A tyrosine sits amid the methionines, leucines and tryptophans of a helical site on the target, a phasin domain-containing protein. The binder is a 68-residue minibinder with three helices. All structures and outcomes here come from a model's predictions, not from measurement.

Target sequence: MTITQQESATKGKPRGVDQFAMAGQQGRALMEATQTWFTTAAEWQREMLGFMSMRLEKDGRAMREMMTCRDVGDVSAVQSKWLEETLRDYNAEMGKLMALYTTSVNGSADRDRR

Starting binder: MSMIEMAEKMADKIAEEEDEISKEVAEKFREELKFAKENLPGEEAEIMAMNLYRELKFFFFPKKMKKN

Folding the sequences together gives this model.
């Protein structure tokens, strides 16, 4: 089993040693794919949680501003500001998520080649 | 029913208000939901729609203040 690392290019698999090397290579490939998936999922989860926290803070601020409104014009101004910020934030978040997906697919994921 | 469909229905309810900003909110957020559906992986689009649904409900239909 140890000796097979140097002859991975050798064809012919007459022994169980070759089957162990192939099984070990398959196990390593599966582990690397699993690690890549978890890393990508963790980054997406972290991004989404940070986004949600930011939106909760902005929603709370908008509600506090709403509590100080004196007329319909004040209410409209708060709602317009909230809408602009919300659209901007959701557009930016979609861009970030699309960039994370692109990076994951292009994947300098497993090996550092450069 | 998907979260995207639920958020679309919430936007429709908001559009039933007669004021201009409610109509603009509904229009813009339907556009955001369409963009997410077309450009994000399905699970991410659903999570974005879930967040948007919750924010719209909280901001425009705060029924929790009546609960006691």
């Amino acid at each position: 089993m140890t000796i097979t690392q140097q002859e991975s290019a050798t064809k012919g698999k007459p022994r169980g040693v070759d089957q162990f090397a192939m099984a070990g290579q398959q196990g390593r490939a599966l582990m690397e794919a699993t690690q890549t998936w978890f890393t990508t999922a963790a980054e997406w989860q972290r991004e989404m949680l940070g986004f949600m926290s930011m939106r909760l803070e902005k929603d709370g601020r908008a509600m506090r501003e709403m509590m100080t409104c004196r007329d319909v014009g004040d209410v409209s101004a708060v709602q317009s500001k909230w809408l602009e910020e919300t659209l901007r934030d959701y557009n930016a978040e979609m861009g970030k998520l699309m960039a994370l997906y692109t990076t994951s697919v292009n994947g300098s994921a497993d090996r550092d080649r450069r | 029913m998907s979260m995207i469909e639920m958020a679309e229905k919430m936007a429709d309810k908001i559009a039933e208000e007669e004021d201009e900003i409610s109509k603009e909110v509904a229009e813009k957020f339907r556009e955001e939901l369409k963009f997410a559906k077309e450009n994000l992986p399905g699970e991410e689009a659903e999570i974005m729609a879930m967040n948007l649904y919750r924010e719209l409900k909280f901001f425009f239909f705060p029924k929790k203040m009546k609960k006691n």

Each step makes substitutions in the parent, the best binder so far, and is compared with it.

## Step 1: I47M

Binder Ile47, in helix 3, rests against target Met48. What does I47M do?

Result: The design ranks better and becomes the parent. Met47 touches target Trp44 instead, and its flexible, sulfur-bearing chain may suit that broad ring.

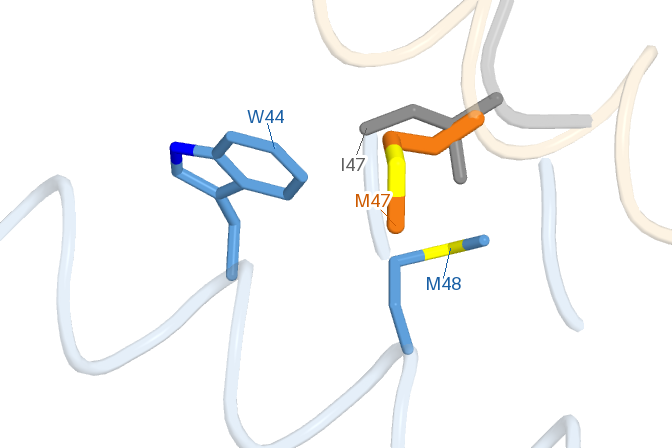
I47M beside target Trp44 and Met48, with the old side chain gray, the new one orange and target residues blue. Only one of the repeated predictions is pictured each time, with dashes for its possible hydrogen bonds; the text follows the consensus of the predictions, so the two can differ.

## Step 2: E44L

Binder Glu44, early in helix 3, lies against target Trp44. How does E44L fare?

Result: It ranks far worse and is dropped. Leu44 touches target Trp44 and Leu97, while binder Met47 slips from Trp44 to target Met48, which may contribute to the decline.

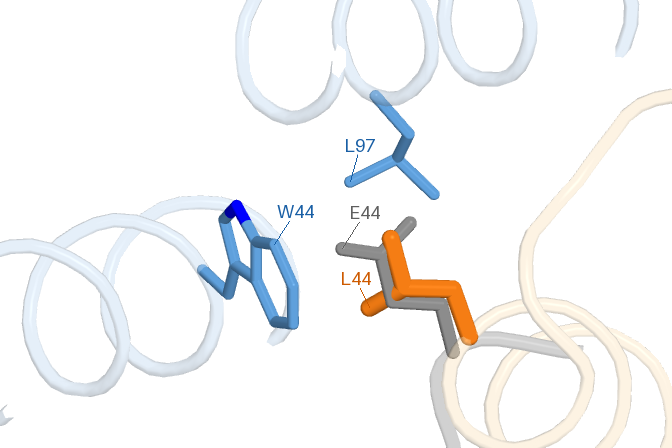
E44L with target Trp44 and Leu97.

## Step 3: E32L, E55D, K66F

Binder Glu32 (helix 2) touches target Leu87 and Met94 and hydrogen-bonds to Asn91. Binder Glu55 (helix 3) forms a salt bridge with target Arg55, hydrogen-bonds to Tyr90 and lies near the like-charged Asp59. Binder Lys66 has no steady contact. What follows from E32L, E55D and K66F?

Result: By the model, binding is far more likely, and all three carry forward. Leu32 meets target Tyr90 and Met94, plausibly a better hydrophobic match. The shorter Asp55 keeps its polar partners and adds target Trp82, while Phe66 finds no partner. No single substitution can be credited.

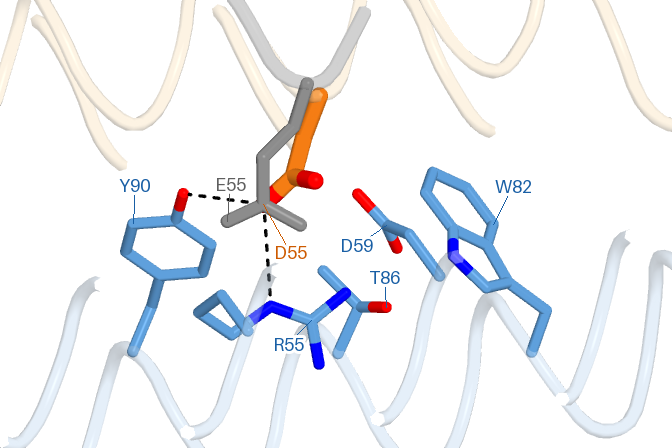
E55D among target Arg55, Asp59, Trp82 and Tyr90.

## Step 4: E44A

What if E44A trims the binder glutamate lying against target Trp44?

Result: The variant ranks far worse, so the parent stays. The binder sits differently, with Ala44 only grazing target Met66. Glutamate may help favor the parent's placement.

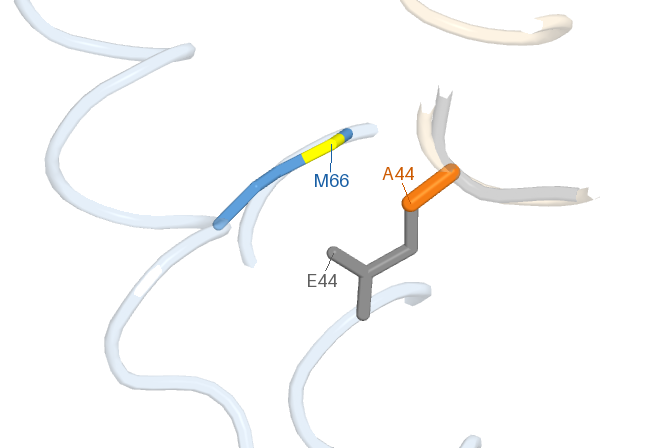
E44A near target Met66, with the old binder overlaid on the new pose.

## Step 5: K67H

Binder Lys67, in the terminal loop, has no lasting target contact. What does K67H do?

Result: The ranking is essentially unchanged, and the parent stays. His67 also lacks a partner, which probably explains why.

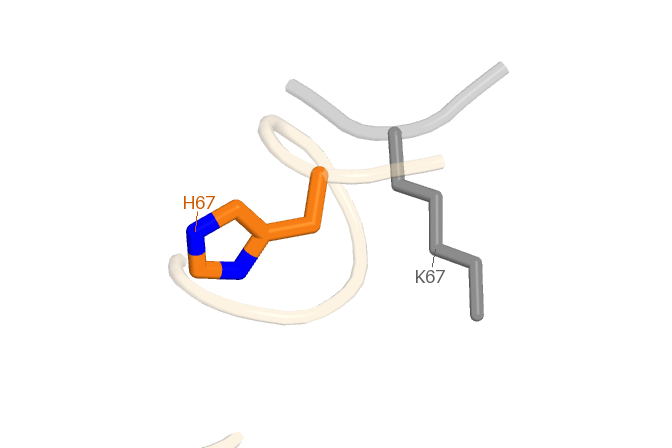
K67H, with no target residue close enough to draw.

## Step 6: E44L, N51A, K67H

Binder Glu44 touches target Trp44, binder Asn51 (helix 3) meets target Phe51 and Tyr90, and binder Lys67 is free. How do E44L, N51A and K67H fare together?

Result: They rank about level and are not kept. Leu44 adds target Leu97, and Ala51 retains both partners, including a backbone hydrogen bond to Tyr90. The contacts do not explain why E44L is tolerated here.

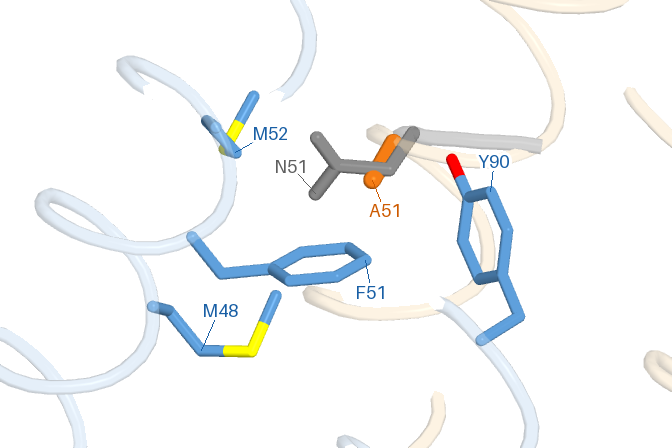
N51A with target Met48, Phe51, Met52 and Tyr90.

## Step 7: N51A

What does N51A do alone, where the binder's asparagine meets target Phe51 and Tyr90?

Result: Predicted binding is about as likely, and the parent stays. Ala51 trades target Phe51 for Met52. Its bond to target Tyr90 involves backbone, perhaps making the amide side chain dispensable.

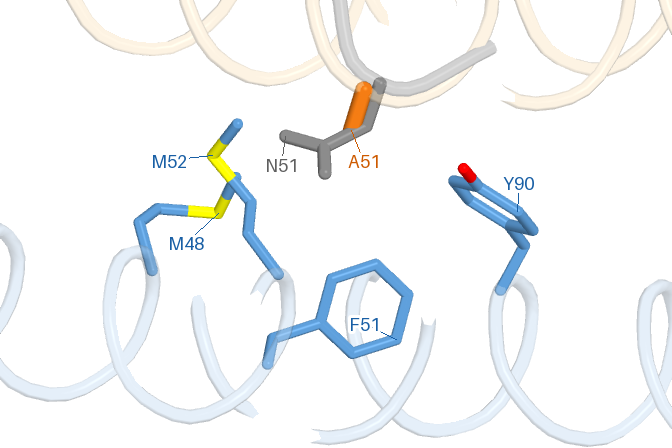
N51A beside target Phe51, Met52 and Tyr90.

## Step 8: A36V, L52Y, F58M

Binder Ala36 (helix 2) touches target Met94. In helix 3, binder Leu52 meets target Tyr90, with a backbone hydrogen bond, and binder Phe58 covers target Asp59, Ala62, Met63 and Trp82. What about A36V, L52Y and F58M?

Result: The set ranks far worse and is discarded. Val36 keeps its contact, but Tyr52 loses the hydrogen bond and Met58 loses target Ala62. Crowding or the missing ring at 58 could be responsible.

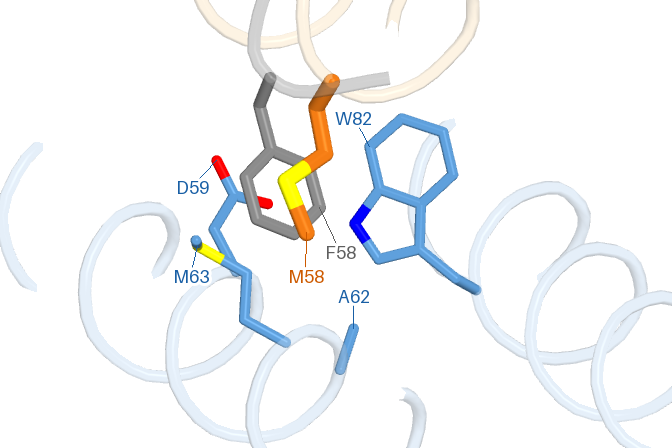
F58M with target Asp59, Ala62, Met63 and Trp82.

## Step 9: L32Q, P41M, D55K

Binder Leu32 touches target Tyr90 and Met94, the binder's loop residue Pro41 meets target Tyr101, and binder Asp55 pairs with target Arg55. What comes of L32Q, P41M and D55K?

Result: Binding is far less likely by the model, and none is kept. The binder cannot be placed reliably. Lysine repelling Arg55, or polar glutamine on a hydrophobic patch, are possible causes.

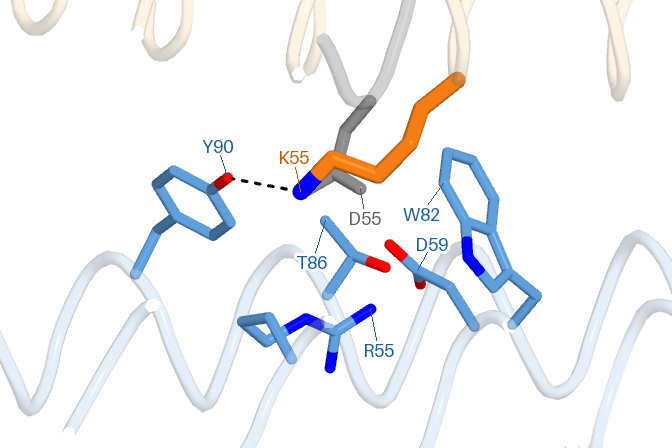
D55K with target Arg55, Asp59, Trp82 and Tyr90.

## Step 10: E44L

Binder Glu44 still touches target Trp44. How does E44L alone fare in this parent?

Result: It ranks far worse and is dropped. The binder docks differently, with Leu44 on target Val75. An extra hydrophobic side chain may invite other placements, though step 6 shows that context matters.

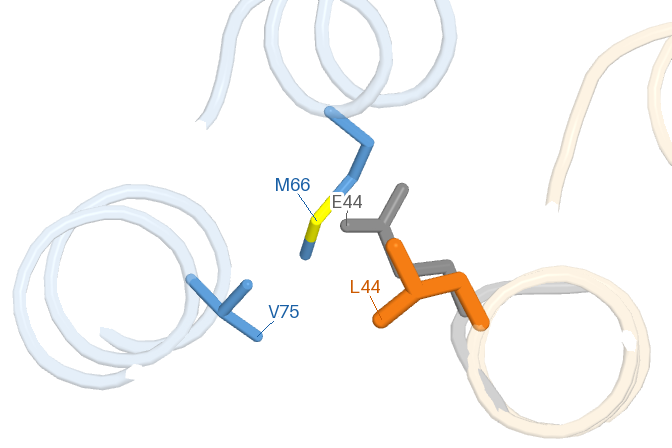
E44L near target Met66 and Val75, with the old binder overlaid on the new pose.

## Step 11: L40M, P41R, D55S

Binder loop residues Leu40 and Pro41 touch target Leu97 and Tyr101 respectively, and binder Asp55 engages target Arg55, Trp82 and Tyr90. What do L40M, P41R and D55S bring?

Result: The design ranks far worse, leaving the parent in place. Both loop contacts persist. Ser55 hydrogen-bonds to target Asp59 and Tyr90 but loses Arg55 and Trp82. The missing salt bridge, or a looser loop without proline, may matter.

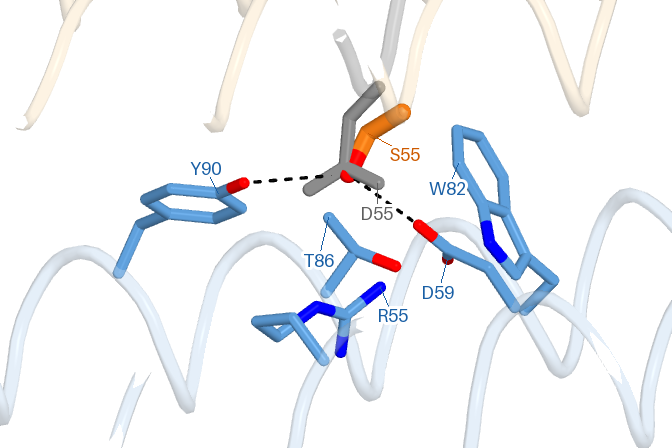
D55S with target Arg55, Asp59, Trp82 and Tyr90.

## Step 12: F35M

Binder Phe35, in helix 2, lies across target Met94 and Met98. What does F35M change?

Result: It ranks about the same and is not adopted. Met35 keeps only Met94, but binder Leu40 picks up both target methionines, possibly compensating.

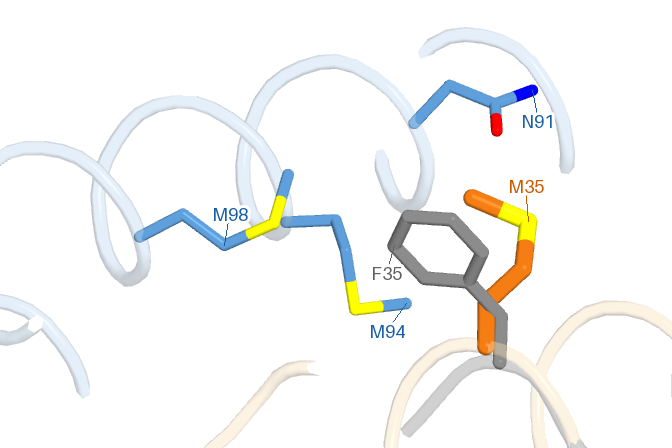
F35M with target Asn91, Met94 and Met98.

## Step 13: F29K, L32M, D55T

Binder Phe29 (helix 2) touches target Trp82 and Thr86, binder Leu32 meets target Tyr90 and Met94, and binder Asp55 pairs with target Arg55. How do F29K, L32M and D55T fare?

Result: Modelled binding becomes far less likely, and the parent stays. In a different pose, Lys29 meets target Tyr90, Met32 spreads from target Met48 to Leu97, and Thr55 touches only target Asp59. Lost aromatic packing and charge pairing may both contribute.

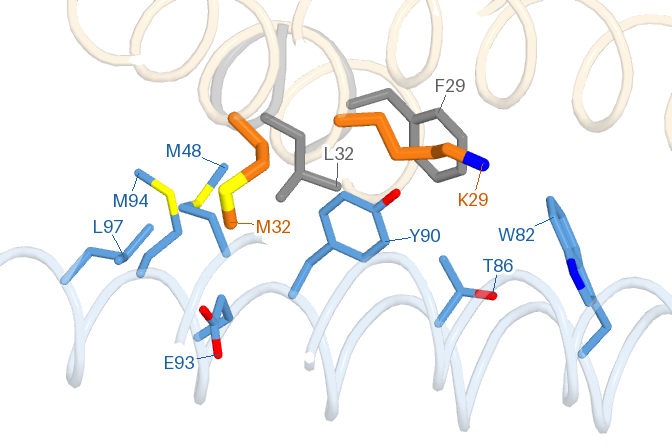
L32M and F29K near target Trp82, Tyr90 and Met94, with the old binder overlaid on the new pose.

## Step 14: F35Q, A36W, L40A

Binder Phe35, Ala36 and Leu40 together cover target Met94, Leu97 and Met98. What happens with F35Q, A36W and L40A?

Result: They rank far worse and are set aside. Gln35 has no steady contact, Trp36 reaches target Tyr90 and Met94, and Ala40 leaves target Leu97 for Met94. The hydrophobic patch is probably less well covered.

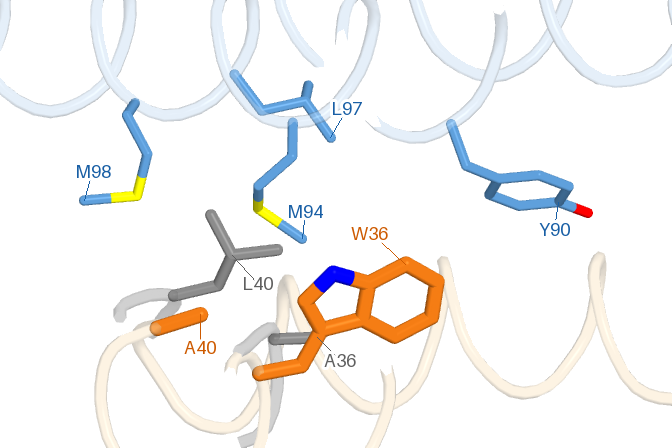
A36W and L40A with target Tyr90, Met94, Leu97 and Met98.

## Step 15: F35I, M48I, D55S

Binder Phe35 touches target Met94 and Met98, while binder Met48 (helix 3) nestles among target Met48, Tyr90, Glu93 and Met94. Binder Asp55 pairs with target Arg55. What about F35I, M48I and D55S?

Result: This variant is far less likely to bind, by the model, and is dropped. Ile35 meets target Trp44, Met48 and Met94, Ile48 touches only target Met52, and Ser55 bonds only to target Asp59. Branched isoleucine may fit methionine's place poorly, but the salt bridge is gone too.

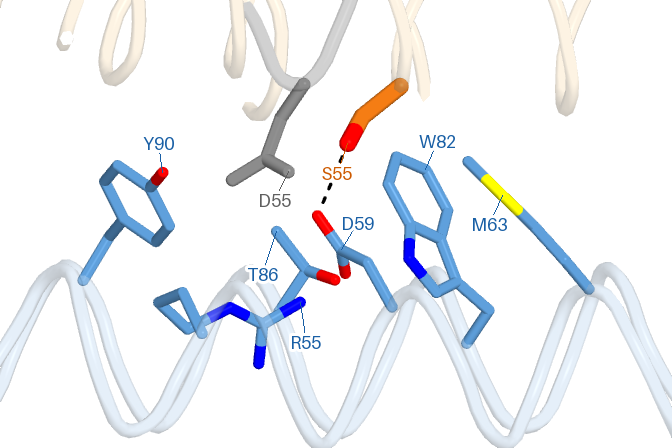
D55S with target Arg55, Asp59, Met63 and Tyr90.

## Step 16: I14V, R54G, K63N

Binder Arg54 (helix 3) touches target Leu56, while binder Ile14 (helix 1) and Lys63 (helix 3) have no steady target contact. What follows from I14V, R54G and K63N?

Result: The ranking is far worse, and none is kept. The pose shifts, with Gly54 just brushing target Tyr90 and Asn63 grazing target Gln45. Glycine may destabilize helix 3, though it is not tested alone.

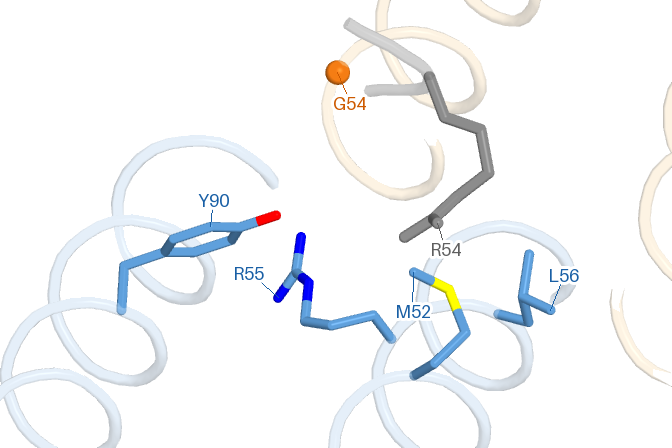
R54G with target Met52, Arg55, Leu56 and Tyr90.

## Step 17: D55G

Binder Asp55 engages target Arg55, Trp82 and Tyr90. What does D55G do alone?

Result: It ranks far worse and is rejected. No dependable placement emerges, suggesting that aspartate's contacts, the helix's stability or both are needed.

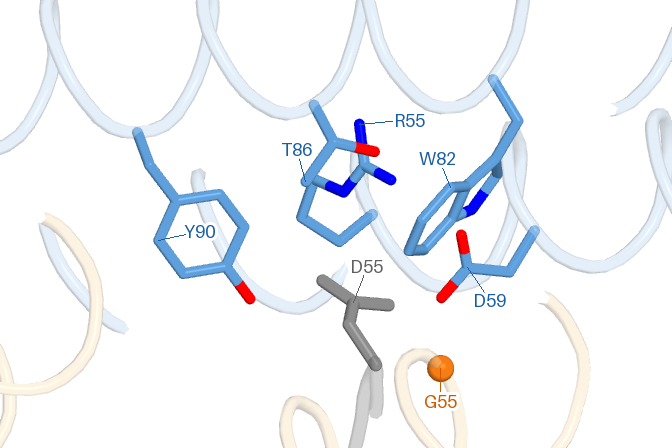
D55G with target Arg55, Asp59, Trp82 and Tyr90.

## What does this target want?

The best design comes from step 3. It carries E32L, I47M, E55D and K66F and ranks far better than the start.

Final binder: MSMIEMAEKMADKIAEEEDEISKEVAEKFRELLKFAKENLPGEEAEMMAMNLYRDLKFFFFPKKMFKN

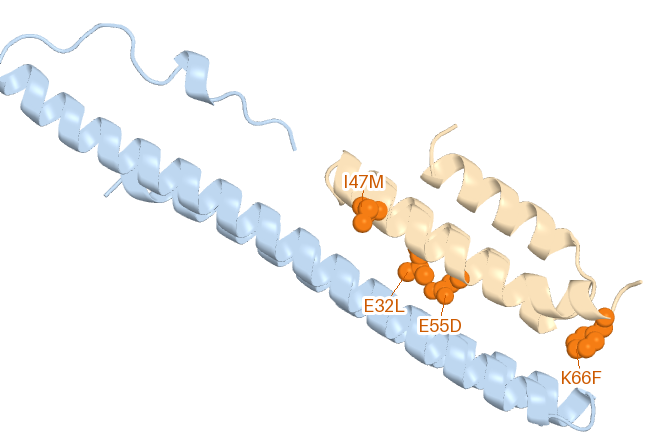
The final complex, with the target pale blue, the binder pale orange and side chains that differ from the start as orange spheres.

The predictions favor a hydrophobic face on binder helices 2 and 3, with Leu32, Met48 and Leu52 around target Tyr90. Binder Phe29, Phe58 and Phe59 supply aromatic packing against target Trp82. Nonpolar residues at binder positions 35, 36 and 40 cover target Met94, Leu97 and Met98. Where these positions are tested, the evidence comes mostly from combined substitutions.

Single substitutions support methionine at binder 47 and glutamate at 44, both against target Trp44, and aspartate at 55, facing target Arg55 and Tyr90. Methionine at binder 35, alanine at 51 and histidine at 67 are tolerated.

The predictions disfavor replacing binder Glu44 alone with leucine or alanine, and every tested replacement of Asp55. They also lean against glycine in helix 3 and polar side chains at binder positions 29, 32 and 35.